# Designing a nanobody against the PilZ domain of YcgR

The target was the PilZ domain of flagellar brake protein YcgR 1 from *Dechloromonas aromatica*. The site lay mainly on its β-strands, with contributions from loops and a helix.

Target sequence: QRREFFRLESSSAHPILCRIAMEAPEGTLKTFEWNVADISGGGLSLNAPTSLINDCQRDALFKNSRLDIPGEGVLLVNLRVRKTSEFSAENGQHYLRVGCEFVELPGSRLAMIERYIA

Starting nanobody: EVQLVESGGRLVRTGGSLRLSCAASGDISRIRALGWFRQAPGKEREVVAEIFVSSGRTWHADFVKGRFTISRDNAKNTVYLQMNSLKPEDTAVYYCAAEVRLSENESEYHWGQGTQVTVSS

Modelled complex:
Amino acid sequence: QRREFFRLESSSAHPILCRIAMEAPEGTLKTFEWNVADISGGGLSLNAPTSLINDCQRDALFKNSRLDIPGEGVLLVNLRVRKTSEFSAENGQHYLRVGCEFVELPGSRLAMIERYIA
Amino acid sequence: EVQLVESGGRLVRTGGSLRLSCAASGDISRIRALGWFRQAPGKEREVVAEIFVSSGRTWHADFVKGRFTISRDNAKNTVYLQMNSLKPEDTAVYYCAAEVRLSENESEYHWGQGTQVTVSS
């Protein structure tokens, strides 16, 4: 993934948000709404709380995540974690930067994402 | 607590139509999204459609797009699933689902008891 070819789309006016679904050990389905730091045709990265580092390890699979792209609507995507690193914001808060690839993304959804990035 | 009551599931023929409804009650102020999931025998539960309460935005799974439409009656806190052009593979128990806020960024799904939809050839 080449970062210098992709737009960074996180803003308070038109944020890109992704709702991550995780099945808890007891079978309960939980969702987490995280900001998308950057996005490409191959994947995206997320800002996640450091408390969830164990849930965001390499190869973790976030099935049926909801990617809310401004102007395009909500897309259902499957995400596989490729890299997680700690990120420090200017205000001193620590976040995880969770780099993900899209898994088996249909061409129609890929086209929507690529159109938005262009 | 949130209570969800589904209705409308029944036996229909291939090509037929059916409308499911779900009334939400209780602590409805915490609901972020209402929607429908389904589970056929031997298969994983899968999301069919959702509507987001604050924005009114909707989305539909690809396997039902163009055939099913989710809608909501805000005055009655009721969500509907209009199901057209039904196929035998749509046979499943359909669950109303509410995404209920636990904190600013965390939610949990609550489910109704389900309503059976059976599509005969």

All structures and binding effects here were computed, and only experiments could confirm them. Residues are numbered sequentially along each chain, without an antibody numbering scheme. Each candidate was made from, and compared with, the best design so far, called the reference.

## CDR3 and the neighbouring target strand

The first candidate, E106V+Y109F, improved predicted binding and became the reference. In CDR3, Val106 gave up the glutamate's salt bridge to target Lys30 but stayed against Phe32, a suitable nonpolar partner. Phe109 kept its contacts with target Leu29 and Thr31 and, lacking a hydroxyl, rested against Arg66 instead of hydrogen bonding to it. Nonpolar packing may have suited this surface, although neither mutation was tested alone.

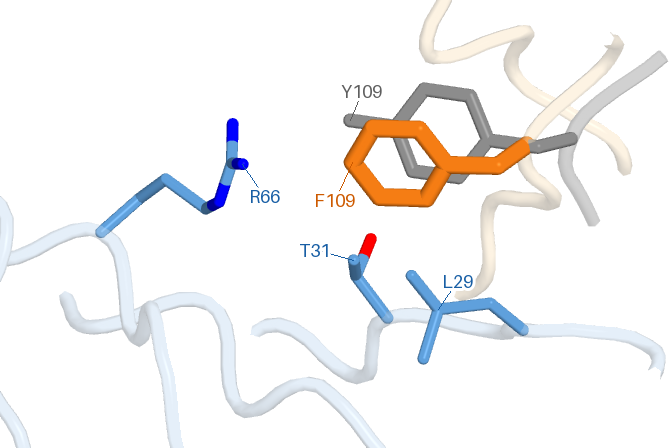
Y109F beside target Leu29, Thr31 and Arg66, with the old side chain gray, the new one orange and target residues blue. The close-ups each come from a single predicted structure, whose polar contacts are dashed; the discussion ignores those that don't recur across predictions.

S107A was predicted to be severely damaging and was discarded. This CDR3 position kept its backbone hydrogen bond to target Thr31. Contacts shifted elsewhere, with binder Phe52 leaving target Val74, but nothing clearly explained so large an effect.

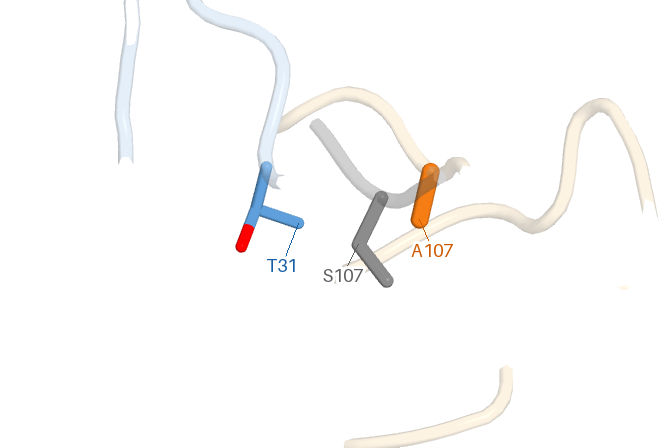
S107A beside target Thr31.

With N105R, the modelled interface improved slightly, giving a new reference. Arginine preserved the asparagine's hydrogen bonds to the backbone of target Glu33. The longer side chain also lay against Glu33 and hydrogen bonded to target Asn35, which may explain the small gain.

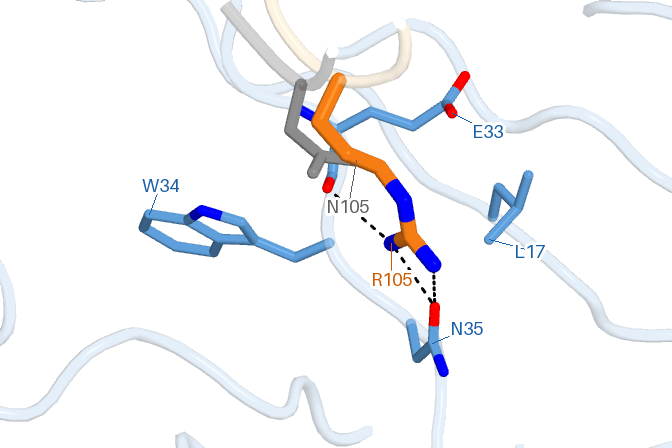
N105R with target Leu17, Glu33, Trp34 and Asn35.

## Around target Arg19 and Val74

W59I+E99Q was predicted to bind worse, so the reference stood. In CDR3, Glu99 had formed salt bridges with target Arg19 and Arg66 and a hydrogen bond to Thr31, whereas neutral glutamine only grazed these residues. In CDR2, the smaller Ile59 retained target Leu76 and gained Val74 but lost the tryptophan's contact with Arg109. Either lost charge pairing or lost reach could have been responsible.

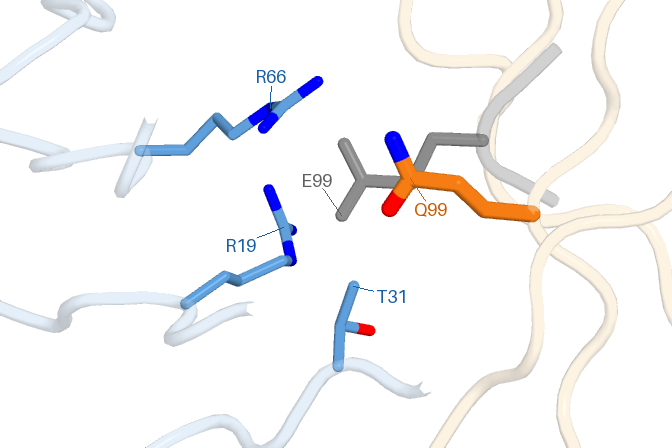
E99Q with target Arg19, Thr31 and Arg66.

R32L+E104P was predicted to be slightly advantageous and was carried forward. In CDR1, Arg32 had paired with target Glu33 but also sat near the positive Arg19. Leucine kept the Arg19 contact without that repulsion, perhaps outweighing the lost salt bridge. Pro104, like the glutamate before it, hardly met target Glu33, though it might have stiffened CDR3.

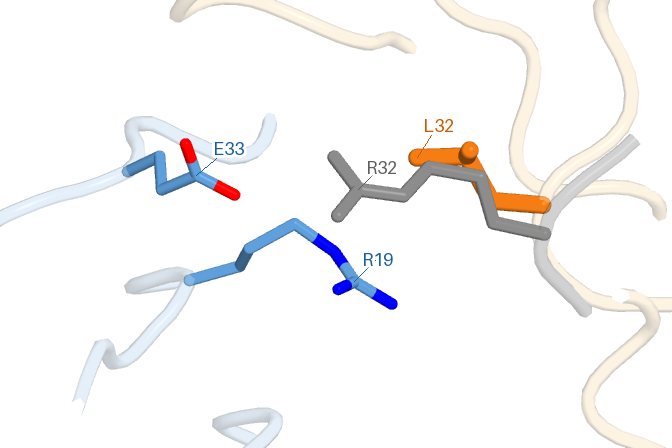
R32L with target Arg19 and Glu33.

V53S+R57S improved predicted binding and became the next reference. Both positions lay in CDR2, where residue 53 had no stable target contact before or after. Arg57 had reached target Met112 and the backbone of Glu72, while Ser57 hydrogen bonded to the backbone of Val74. Binder Trp59 gained contact with target Leu75, and target Arg109 gained a hydrogen bond to the binder's His60 backbone and a salt bridge to its Asp62. The smaller side chains may have let this segment settle closer.

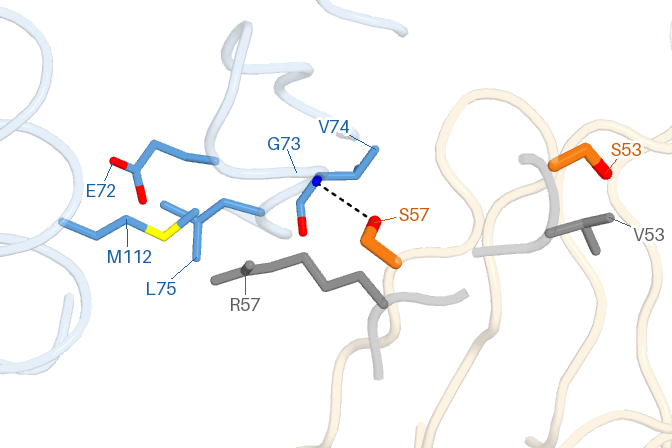
V53S+R57S with target Glu72, Gly73, Val74, Leu75 and Met112.

## The CDR1 and CDR2 margins and the CDR3 contacts

A33S+S54G left predicted binding unchanged and was not retained. Binder residue 33 brushed target Arg66 in either form, and Gly54 lost only a marginal contact with target Asp68, consistent with peripheral roles.

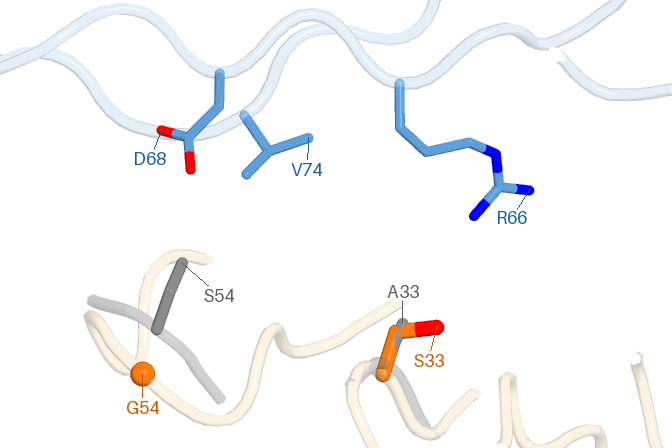
A33S+S54G with target Arg66, Asp68 and Val74.

S55N+R105H was predicted to be tolerated, with no gain to displace the reference. Asn55 in CDR2 only skimmed target Asp68 and Gly73. His105 lost the arginine's additional contacts with target Glu33 and Asn35 but kept the backbone pairing with Glu33, suggesting that those extras contributed little.

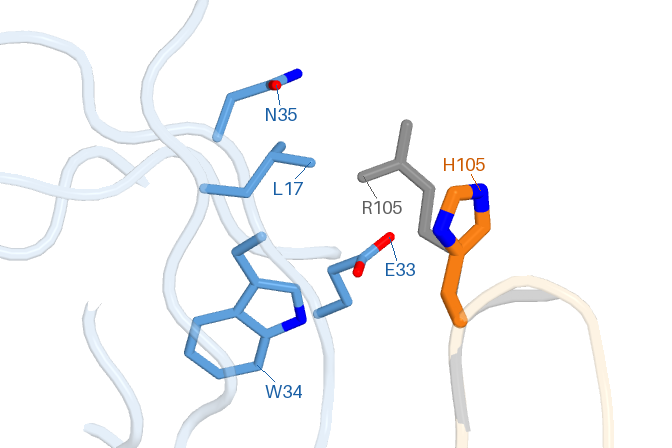
R105H with target Leu17, Glu33, Trp34 and Asn35.

## The Leu76 patch and the Thr31 strand

With W59V+S107Q, the modelled interface deteriorated, and the candidate was dropped. Val59 touched target Val74, Leu75 and Leu76 but no longer reached Arg109. Gln107 kept its backbone pairing and added hydrogen bonds to target Arg19 and Thr31. Elsewhere, framework residues Glu44 and Val47 lost target Lys63 and Leu76, respectively. The new hydrogen bonds apparently did not offset the losses.

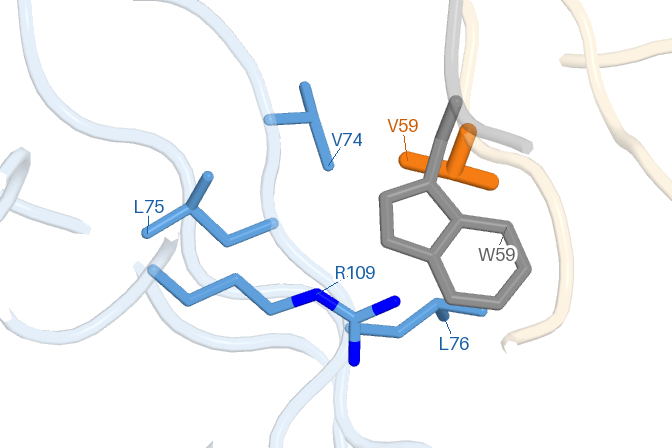
W59V with target Val74, Leu75, Leu76 and Arg109.

R105G made no appreciable difference to predicted binding, and the reference kept its arginine. Glycine retained only the backbone hydrogen bond to target Glu33. Despite arginine's earlier slight advantage over asparagine, the side chain here seemed largely dispensable.

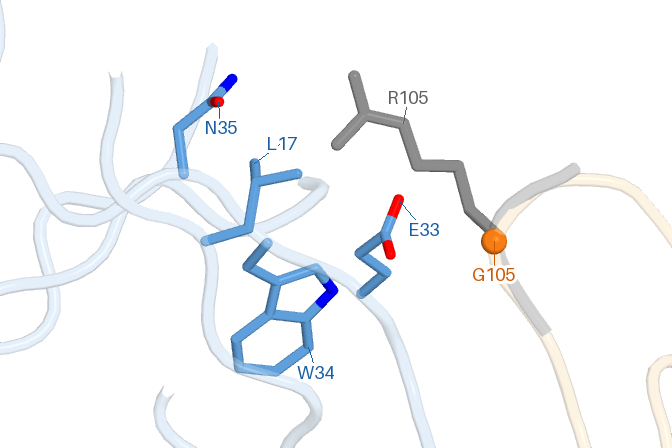
R105G with target Leu17, Glu33, Trp34 and Asn35.

S54R+W59L reduced predicted binding and was set aside. Arg54 found no lasting partner, where serine had grazed target Asp68. Leu59 held target Leu76 but lost Leu75 and Arg109, and the bond from binder His60 to Arg109 disappeared. This again suggested a role for the broad tryptophan ring, although its replacement always came with another mutation.

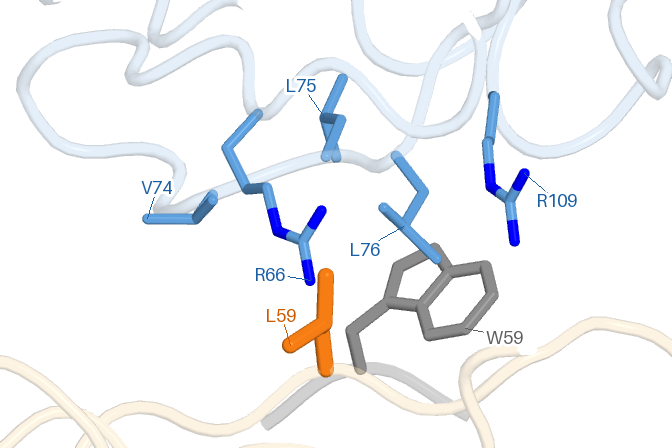
W59L with target Arg66, Val74, Leu75, Leu76 and Arg109.

S103R+S107A was predicted to bind about as well as the reference and was not adopted. CDR3 residue 103 made no stable target contact in either form, and Ala107 kept the backbone bond to target Thr31. The earlier severe penalty of S107A therefore seemed to depend on the surrounding sequence, for reasons the contacts did not reveal.

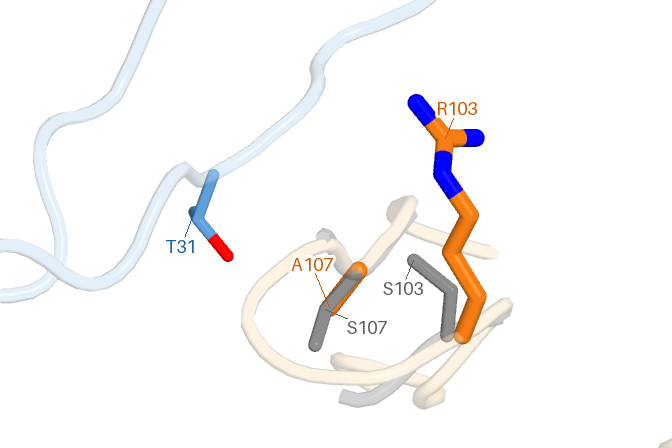
S103R+S107A with target Thr31.

S107L+F109Y greatly reduced predicted binding, leaving the reference in place. Both residues kept their backbone pairing, while Leu107 added contact with target Arg19 and Tyr109 regained a hydrogen bond to Arg66. However, binder Glu44, Phe52 and Trp59 lost target Lys63, Leu76 and Leu75, respectively. Accommodating the larger CDR3 side chains may have shifted the rest of the nanobody.

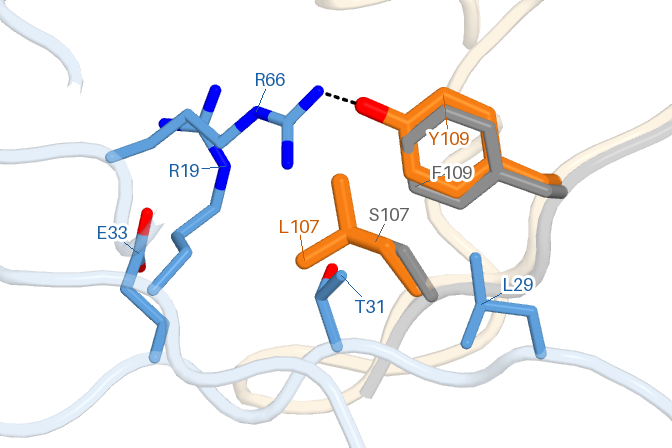
S107L+F109Y with target Arg19, Leu29, Thr31, Glu33 and Arg66.

S57W+E108W was predicted to be damaging and was not kept. Trp57 preserved the bond to the backbone of target Val74 and spread across Glu72, Gly73, Val74 and Met112. Trp108 still lay against target Lys30 but could not form the glutamate's salt bridge. That loss, or crowding that drew binder Trp59 away from target Leu75, may have outweighed the added contact.

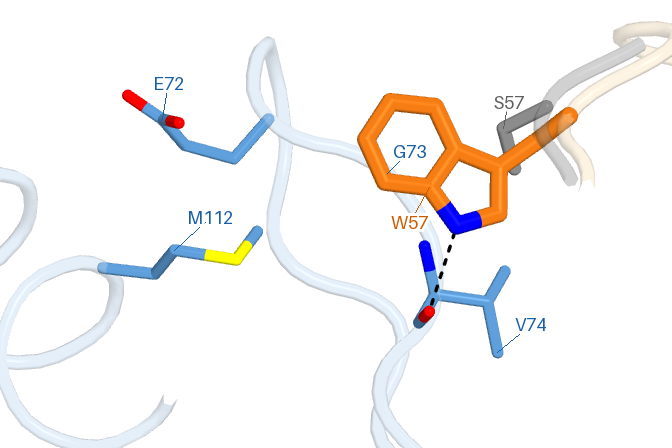
S57W with target Glu72, Gly73, Val74 and Met112.

## The whole interface

The best design was the reference established by V53S+R57S. It carried R32L+V53S+R57S+E104P+N105R+E106V+Y109F and was predicted to bind far better than the starting nanobody, with a confidently modelled interface.

Final nanobody: EVQLVESGGRLVRTGGSLRLSCAASGDISRILALGWFRQAPGKEREVVAEIFSSSGSTWHADFVKGRFTISRDNAKNTVYLQMNSLKPEDTAVYYCAAEVRLSPRVSEFHWGQGTQVTVSS

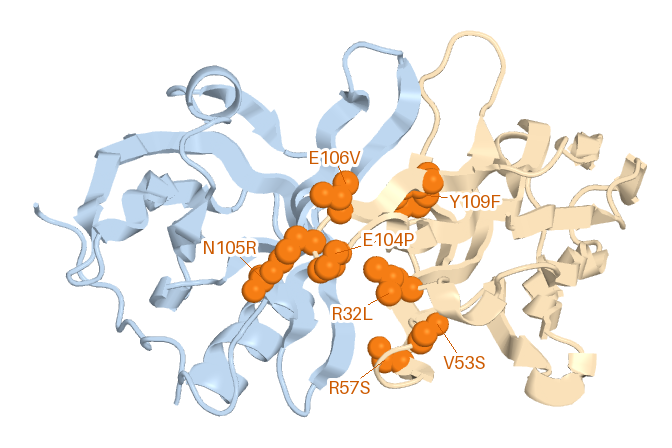
The final complex, with the target pale blue, the binder pale orange and mutated side chains as orange spheres.

The predictions favored a CDR3 whose backbone at positions 105, 107 and 109 paired with target Glu33, Thr31 and Leu29. Nonpolar Val106 and Phe109 were favored together, serine was the safest choice at 107, and position 105 accepted varied side chains. In CDR2, the favored arrangement placed aromatic Phe52 and Trp59 over target Val74 to Leu76, with Trp59 extending to Arg109 and a small serine at binder position 57.

The favored design also met the target's positive charges with acidic side chains: binder Glu99 with Arg19 and Arg66, Glu50 with Arg66, Glu108 with Lys30, Glu44 with Lys63, and Asp62 with Arg109. Neutral Leu32 sat beside target Arg19. Although most of the evidence came from paired mutations, the predictions argued against shrinking binder Trp59, removing the charge at 99 or 108, or placing bulky side chains at 57 or 107.